Engineer: The target is a Post-SET domain-containing protein from Flavobacteriales.

Target sequence: MDKPLDTFYLELVVTACQMREDNIWMQGDLEIRFNTEKPYADSDIINTEEFYNSIYSDGEFEIFSCCCGVPECSGWIKGIKVSHIDNKYIKWINLNTGKTWLFEKKRLEEGLKEIEEEVENYKKFFKEKGIDYVGYGY

Starting nanobody sequence: DVQLQESGGGLVQAGGSLRLSCAASGSILSFNTVGWWRQAPGKEREFVARIMNGRLIKLADSVKGRFTISIDSAENTLALQMNRLKPEDTAVYYCFAFSDSSYWGQGTQVTVSS

The two are predicted to dock like this:
Amino acid sequence: MDKPLDTFYLELVVTACQMREDNIWMQGDLEIRFNTEKPYADSDIINTEEFYNSIYSDGEFEIFSCCCGVPECSGWIKGIKVSHIDNKYIKWINLNTGKTWLFEKKRLEEGLKEIEEEVENYKKFFKEKGIDYVGYGY
Amino acid sequence: DVQLQESGGGLVQAGGSLRLSCAASGSILSFNTVGWWRQAPGKEREFVARIMNGRLIKLADSVKGRFTISIDSAENTLALQMNRLKPEDTAVYYCFAFSDSSYWGQGTQVTVSS
Repeated sequence: MDKPLDTFYLELVVTACQMREDNIWMQGDLEIRFNTEKPYADSDIINTEEFYNSIYSDGEFEIFSCCCGVPECSGWIKGIKVSHIDNKYIKWINLNTGKTWLFEKKRLEEGLKEIEEEVENYKKFFKEKGIDYVGYGY
Repeated sequence: DVQLQESGGGLVQAGGSLRLSCAASGSILSFNTVGWWRQAPGKEREFVARIMNGRLIKLADSVKGRFTISIDSAENTLALQMNRLKPEDTAVYYCFAFSDSSYWGQGTQVTVSS
């Protein structure tokens, strides 16, 4: 009856961005993946404060939301129900669809630590080159 | 009231390029989010690209590496540069802006022939 564990990982995707002017910046975007898939649409926003709060408490968190302001656009009317099990596992339930994931808390904690180090390294590297870094961790 | 008007659509061969523009009656930089959505016949509206807070860019996975979104603040326009177009990109493209309310343009048709 136990659900098999899902694979979880965080990724920092850093891309070069440019407007028509001679203005280049680097943009870091946090991506969340279960079993290699994102649990949200490309248009959705990750609320990093809600995500961080969910790591250490049980509850309902608005980790994802639609950016367009139209309620039916992405279907994020309800949040993600987050439960911590035996201080080893985290369970997410998308209350809008019923989709459920069970994953290791250690994978999340290690992923965050690695990404925070990557952000600091990118900020230092591009600062030395006079290029802004924006987005996650800014 | 905010008005958004798209231009630059048309017919183009696969592999070609088009540049869409969206003119705004108010300052484009005053919105929290500006961007592009598209709708093909018989399909739901699909996210293409957005800029948040004048700088944070997001593109749909299906267009990454081919499309570029930008703001020309001097012209007060939002642009979408579309390269290496595929027949699957055929759709009506809508400019949108969001802050406290959503605003949509009337759309411009893009048709990509094989």

Analyst: Every complex here is a computed model, so the outcomes are predictions rather than measurements.

Engineer: The first round mutates the nanobody's Ile51 to Pro, numbering straight along the chain. This CDR2 residue rests against the target's Met19. What happens?

Analyst: The design ranks far better and becomes the parent sequence. Pro51 has no lasting target contact, but the binder's Lys58 gains hydrogen bonds to the backbone of target Asp42 and Asp44 and escapes the like charge of target Lys38. Binder Arg50 loses its bond to target Ser43, and binder Phe96 leaves target Cys68. Proline restricts the backbone, so it may help by reshaping CDR2.

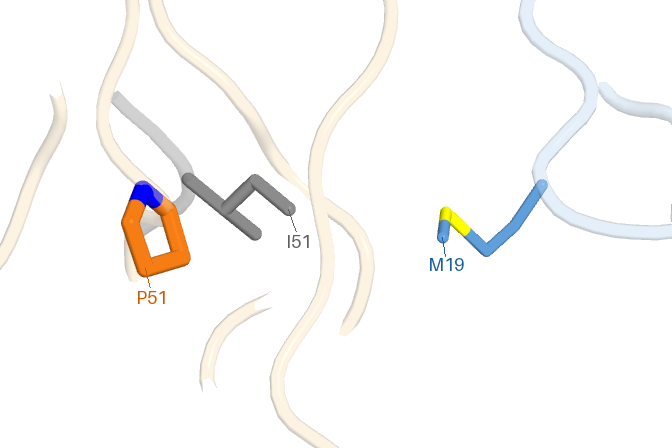
Ile51 to Pro near Met19, with the old side chain gray, the new one orange and target residues blue. The close-ups each come from a single predicted structure, whose polar contacts are dashed; the text counts only contacts that most of the models share.

Engineer: Next door is Arg50, which now only grazes the target's Ile45 and Cys67. What about Arg50 to Ile?

Analyst: Predicted affinity increases, and Ile50 joins Pro51 in the parent sequence. It settles against Cys67, while the binder's Phe96 regains target Cys68 and Phe98 replaces Trp37 and Phe96 at target Val70. A compact hydrocarbon probably suits this nonpolar patch better than a long, charged side chain.

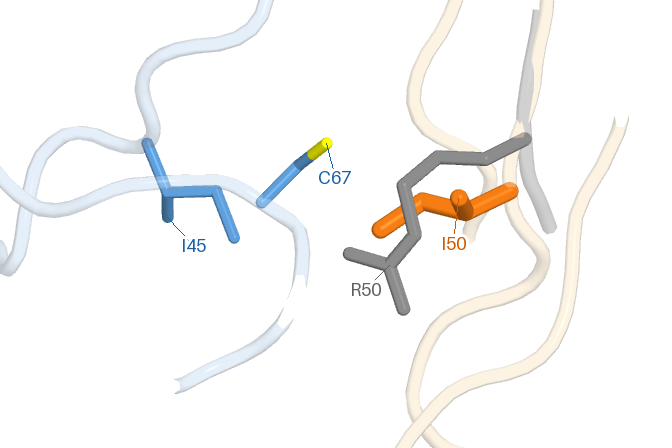
Arg50 to Ile, with the target's Ile45 and Cys67.

Engineer: Ile57 in CDR2 touches the target's Cys17 and makes a backbone hydrogen bond to its Gln27. How does Ile57 to Gly fare?

Analyst: It ranks far worse, so Ile57 stays. The variant cannot be placed reliably on the target. Glycine removes the nonpolar side chain and loosens the backbone, and either could undermine this contact.

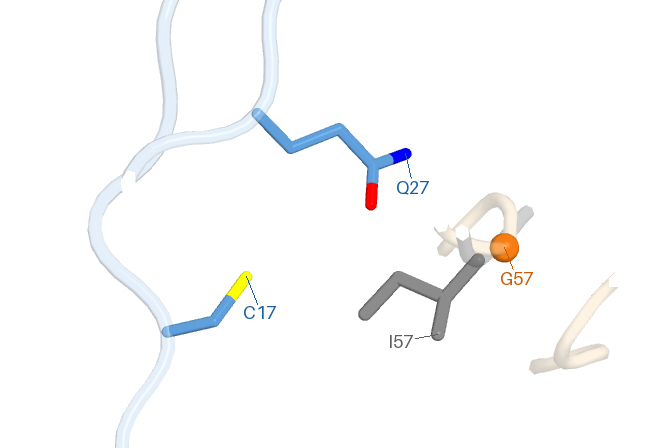
Ile57 to Gly, with the target's Cys17 and Gln27.

Engineer: And Leu56 to Phe? That CDR2 leucine lies against the target's Gln27 and Val134.

Analyst: Predicted affinity decreases sharply. Phe56 keeps Gln27 but trades Val134 for Gly135. Despite some new contacts elsewhere, the binder's framework residues Arg19, Ala60 and Thr68 lose contacts with target Met19, Asp42 and Cys17, respectively. The rigid ring may fit poorly enough to disturb the wider interface.

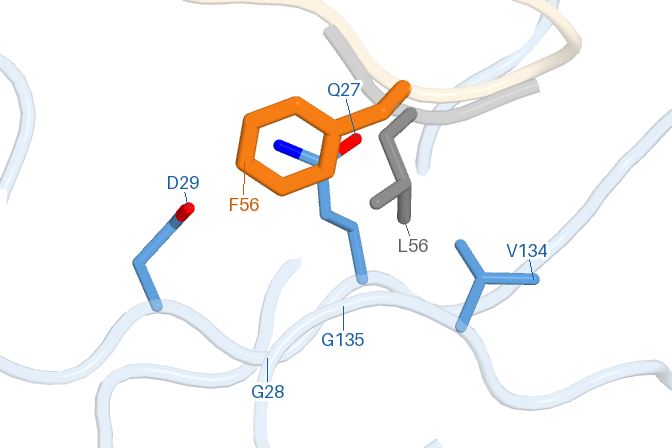
Leu56 to Phe, with the target's Gln27, Val134, Gly135 and nearby residues.

Engineer: Arg55, also in CDR2, leans on the target's Trp25 and forms a salt bridge with its Asp132. What does Arg55 to Leu do?

Analyst: The variant ranks far below the parent sequence. Leu55 touches Trp25 and Val134 and bonds to Trp25 through its backbone, but the salt bridge is gone, as are the framework contacts with target Met19 from Arg19 and with target Cys17. Nonpolar contact apparently cannot replace the charge pair.

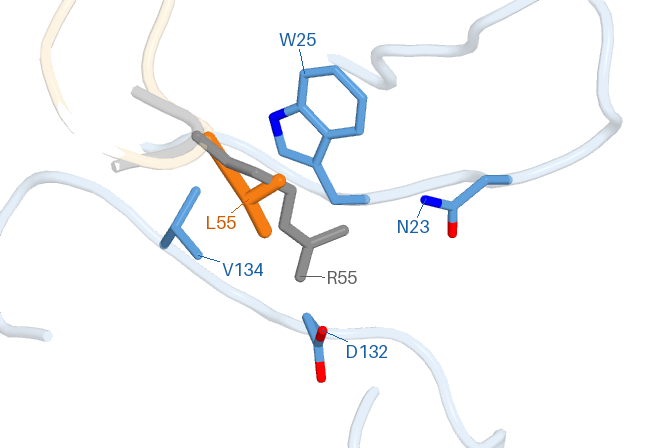
Arg55 to Leu, with the target's Asn23, Trp25, Asp132 and Val134.

Engineer: The next round is Ser99 to Thr, at a CDR3 position with no persistent target contact.

Analyst: The ranking is essentially unchanged, and the parent sequence keeps serine. Thr99 stays clear of the target too, so its extra methyl group likely has little to act on.

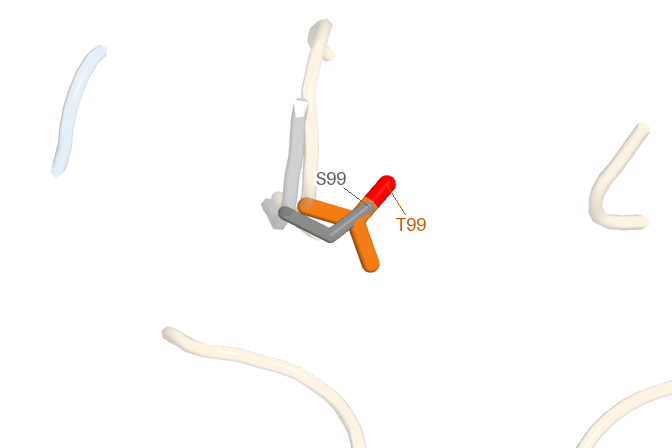
Ser99 to Thr, with no target residue close enough to draw.

Engineer: Phe96 in CDR3 sits against the target's Cys68. What comes of Phe96 to Val?

Analyst: A large decrease in predicted affinity. Val96 makes no lasting contact. The binder's Phe98 picks up Cys68, but its Thr33 in CDR1 loses a hydrogen bond to that residue's backbone. Valine is probably too short to stand in for the ring.

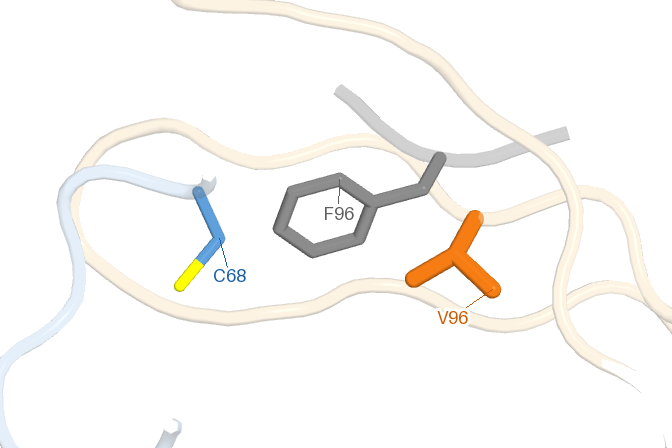
Phe96 to Val, with the target's Cys68.

Engineer: What about Phe98 to Leu, where the CDR3 ring meets the target's Val70?

Analyst: That ranks far worse, and the model finds no dependable binding arrangement. Leucine is still hydrophobic, so the ring's size or flat shape may matter, though there are no contacts to confirm it.

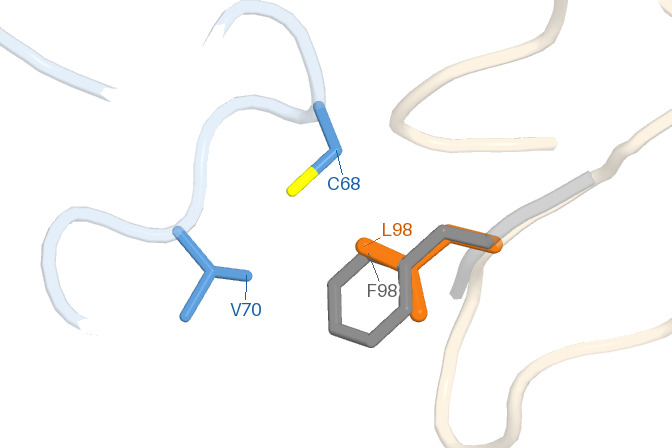
Phe98 to Leu, laid onto the parent's pose, with the target's Cys68 and Val70.

Engineer: Lys58 in CDR2 bonds to the backbone of the target's Asp42 and Asp44 and lies along its Ser43 and Asp44. How about Lys58 to Arg?

Analyst: Predicted affinity decreases steeply. Arg58 keeps the bond to Asp44 but loses the other contacts, and the binder's Phe96 leaves target Cys68. The charge is the same, so geometry is the likely cause: lysine's small tip may fit this backbone where arginine's broad one cannot.

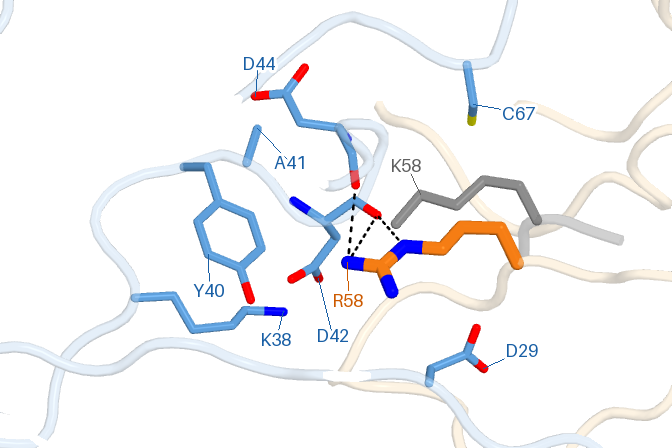
Lys58 to Arg, with the target's Asp42, Asp44 and surrounding residues.

Engineer: Back to the arginine that meets the target's Trp25 and Asp132. What is the result of Arg55 to Tyr?

Analyst: It ranks worse, though not drastically. Tyr55 touches target Val134 and makes a backbone bond to Trp25, while the binder's Ala60 loses target Asp42. As with leucine, the missing salt bridge is a plausible cost.

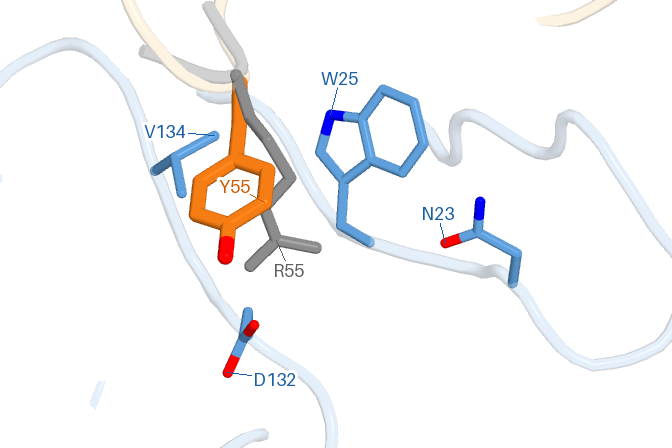
Arg55 to Tyr, with the target's Asn23, Trp25, Asp132 and Val134.

Engineer: Then Ile57 to Leu, at the residue touching the target's Cys17 and bonding to its Gln27?

Analyst: Predicted affinity decreases. Leu57 retains both contacts and adds target Trp25, yet the binder's Arg19, Thr68 and Phe98 lose target Met19, Cys17 and Val70, respectively. Isoleucine branches closer to the backbone, and that shape may seat the neighboring framework better.

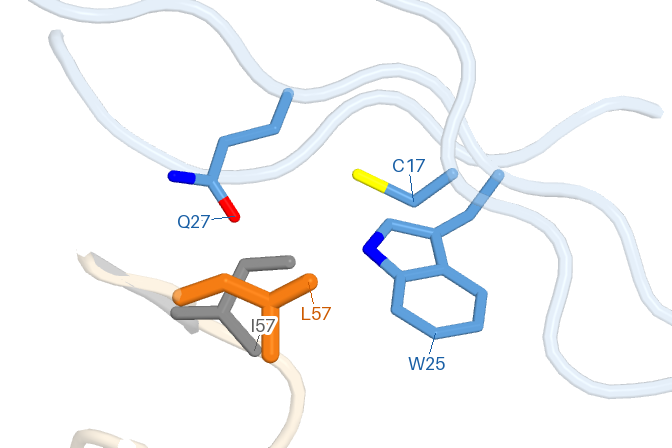
Ile57 to Leu, with the target's Cys17, Trp25 and Gln27.

Engineer: How does Leu56 to Met compare, given leucine's contacts with the target's Gln27 and Val134?

Analyst: It ranks about level with the parent sequence, which keeps leucine. Met56 holds Val134 and exchanges Gln27 for Gly135, with no changes elsewhere. A flexible nonpolar chain seems to adapt where phenylalanine does not.

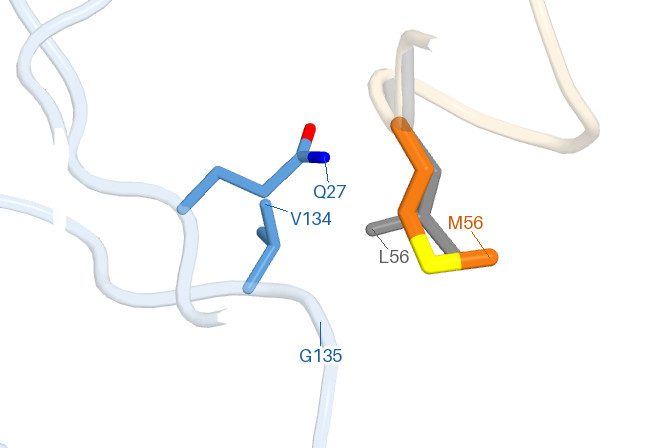
Leu56 to Met, with the target's Gln27, Val134 and Gly135.

Engineer: Met52 in CDR2 contacts the target's Ile45. What follows from Met52 to Phe?

Analyst: The design ranks much worse. Phe52 still reaches Ile45, but the nanobody shifts on the target, and its Arg19 and Thr68 lose their contacts with target Met19 and Cys17. The stiff ring probably fits only by displacing the binder.

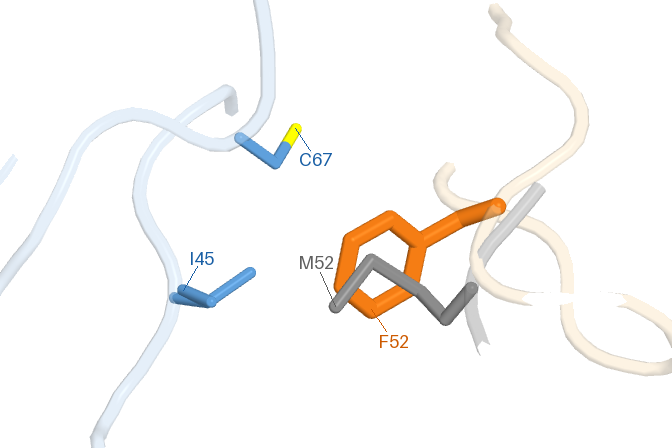
Met52 to Phe, with the target's Ile45 and Cys67.

Engineer: Now Leu56 to Asn, again beside the target's Gln27 and Val134.

Analyst: Predicted affinity decreases greatly, and no trustworthy placement emerges. Asparagine is close to leucine in size but polar. Since methionine is tolerated and phenylalanine is not, the site appears to want a nonpolar chain without a ring.

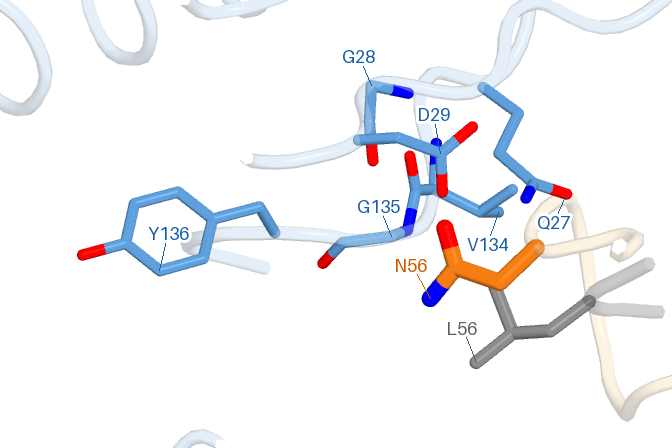
Leu56 to Asn, laid onto the parent's pose, with the target's Gln27, Val134 and nearby residues.

Engineer: What about Ile57 to Phe, where isoleucine meets the target's Cys17 and Gln27?

Analyst: This ranks far worse. Phe57 keeps Cys17 and the backbone bond to Gln27 and adds target Trp25. However, the binder's Ala60, Thr68 and Phe96 lose target Asp42, Cys17 and Cys68, respectively. Taken with glycine and leucine, this suggests a site sensitive to both size and shape.

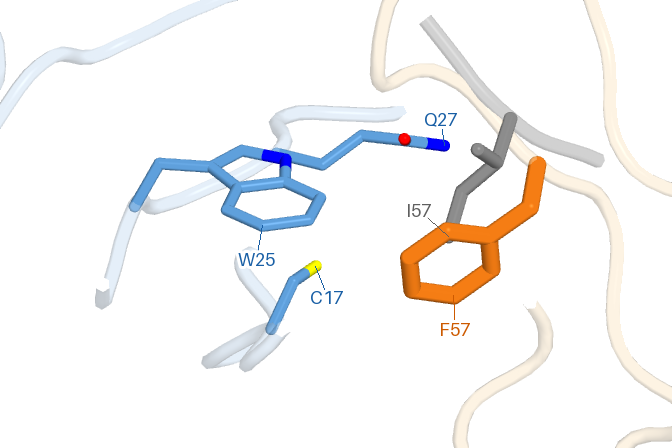
Ile57 to Phe, with the target's Cys17, Trp25 and Gln27.

Engineer: And Arg55 to Ile, replacing the partner of the target's Trp25 and Asp132?

Analyst: Predicted affinity decreases. Ile55 lies against Trp25 and Val134, and several framework contacts disappear. Every replacement here gives up the salt bridge and ranks lower, which points to the charge, although the contacts don't clearly explain why leucine costs the most.

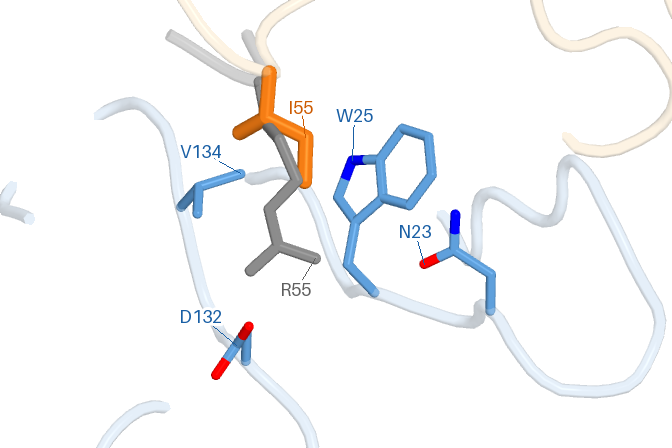
Arg55 to Ile, with the target's Asn23, Trp25, Asp132 and Val134.

Engineer: What does Lys58 to Ile do, given lysine's hold on the target's loop from Asp42 to Asp44?

Analyst: It ranks far lower, with no reliable model of the complex. Isoleucine's side chain cannot donate hydrogen bonds. Together with the arginine result, this suggests that the loop needs a donor with lysine's particular shape.

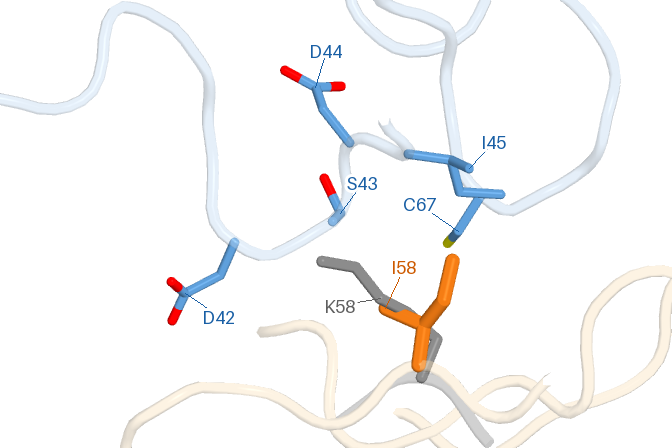
Lys58 to Ile, laid onto the parent's pose, with the target's Asp42, Ser43, Asp44, Ile45 and Cys67.

Engineer: And Met52 to Trp, at the contact with the target's Ile45?

Analyst: Predicted affinity decreases substantially. Trp52 keeps Ile45, but the binder moves, and its Arg19 and Thr33 lose their bonds to the backbone of target Met19 and Cys68. Both aromatic replacements shift the pose, so room is probably limited.

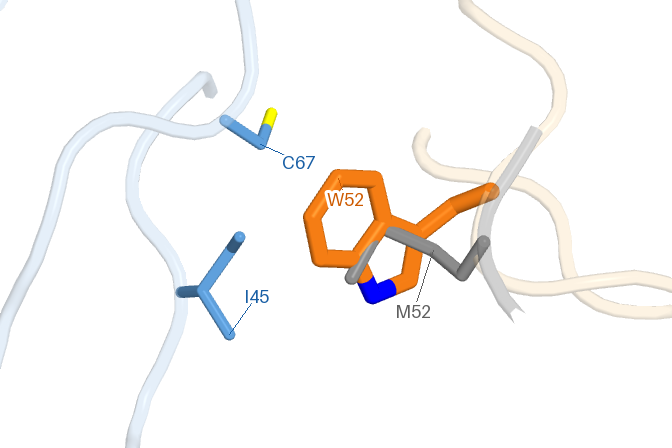
Met52 to Trp, with the target's Ile45 and Cys67.

Engineer: Which design is best overall?

Analyst: The one carrying Ile51 to Pro and Arg50 to Ile. It ranks far better than the start, and its modeled interface is moderately confident.

Final sequence: DVQLQESGGGLVQAGGSLRLSCAASGSILSFNTVGWWRQAPGKEREFVAIPMNGRLIKLADSVKGRFTISIDSAENTLALQMNRLKPEDTAVYYCFAFSDSSYWGQGTQVTVSS

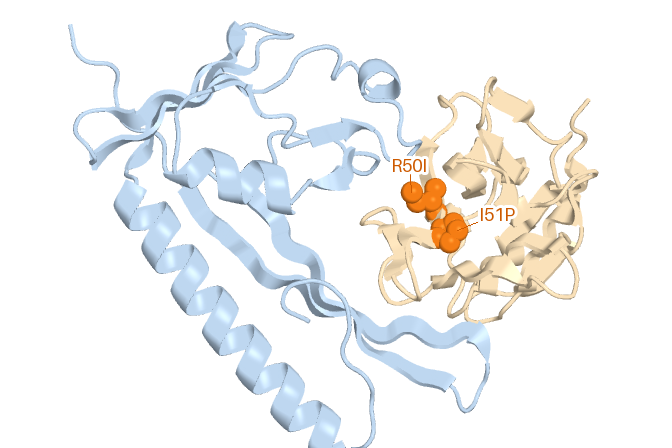
The final complex, with the target pale blue, the binder pale orange and the side chains that differ from the start as orange spheres.

Engineer: So what does this target want from a binder?

Analyst: The predictions favor an interface centered on CDR2, with Pro51 apparently setting its shape. They favor Lys58 for the backbone of target Asp42 and Asp44, and Arg55 for target Trp25 and Asp132. The nonpolar contacts do best with Ile50 at target Cys67, Met52 at target Ile45, Leu or Met at 56 beside target Val134, and Ile57 at target Cys17. In CDR3, Phe96 and Phe98 supply rings for target Cys68 and Val70.

The models argue against aromatic rings at binder positions 52, 56 and 57, asparagine at 56, glycine at 57, smaller side chains at 96 and 98, and loss of charge at 55 or 58. Even Ile57 to Leu and Lys58 to Arg lower predicted affinity. A new local contact often comes with lost framework contacts around target Cys17 and Met19, so the predictions favor side chains that fit while leaving those intact.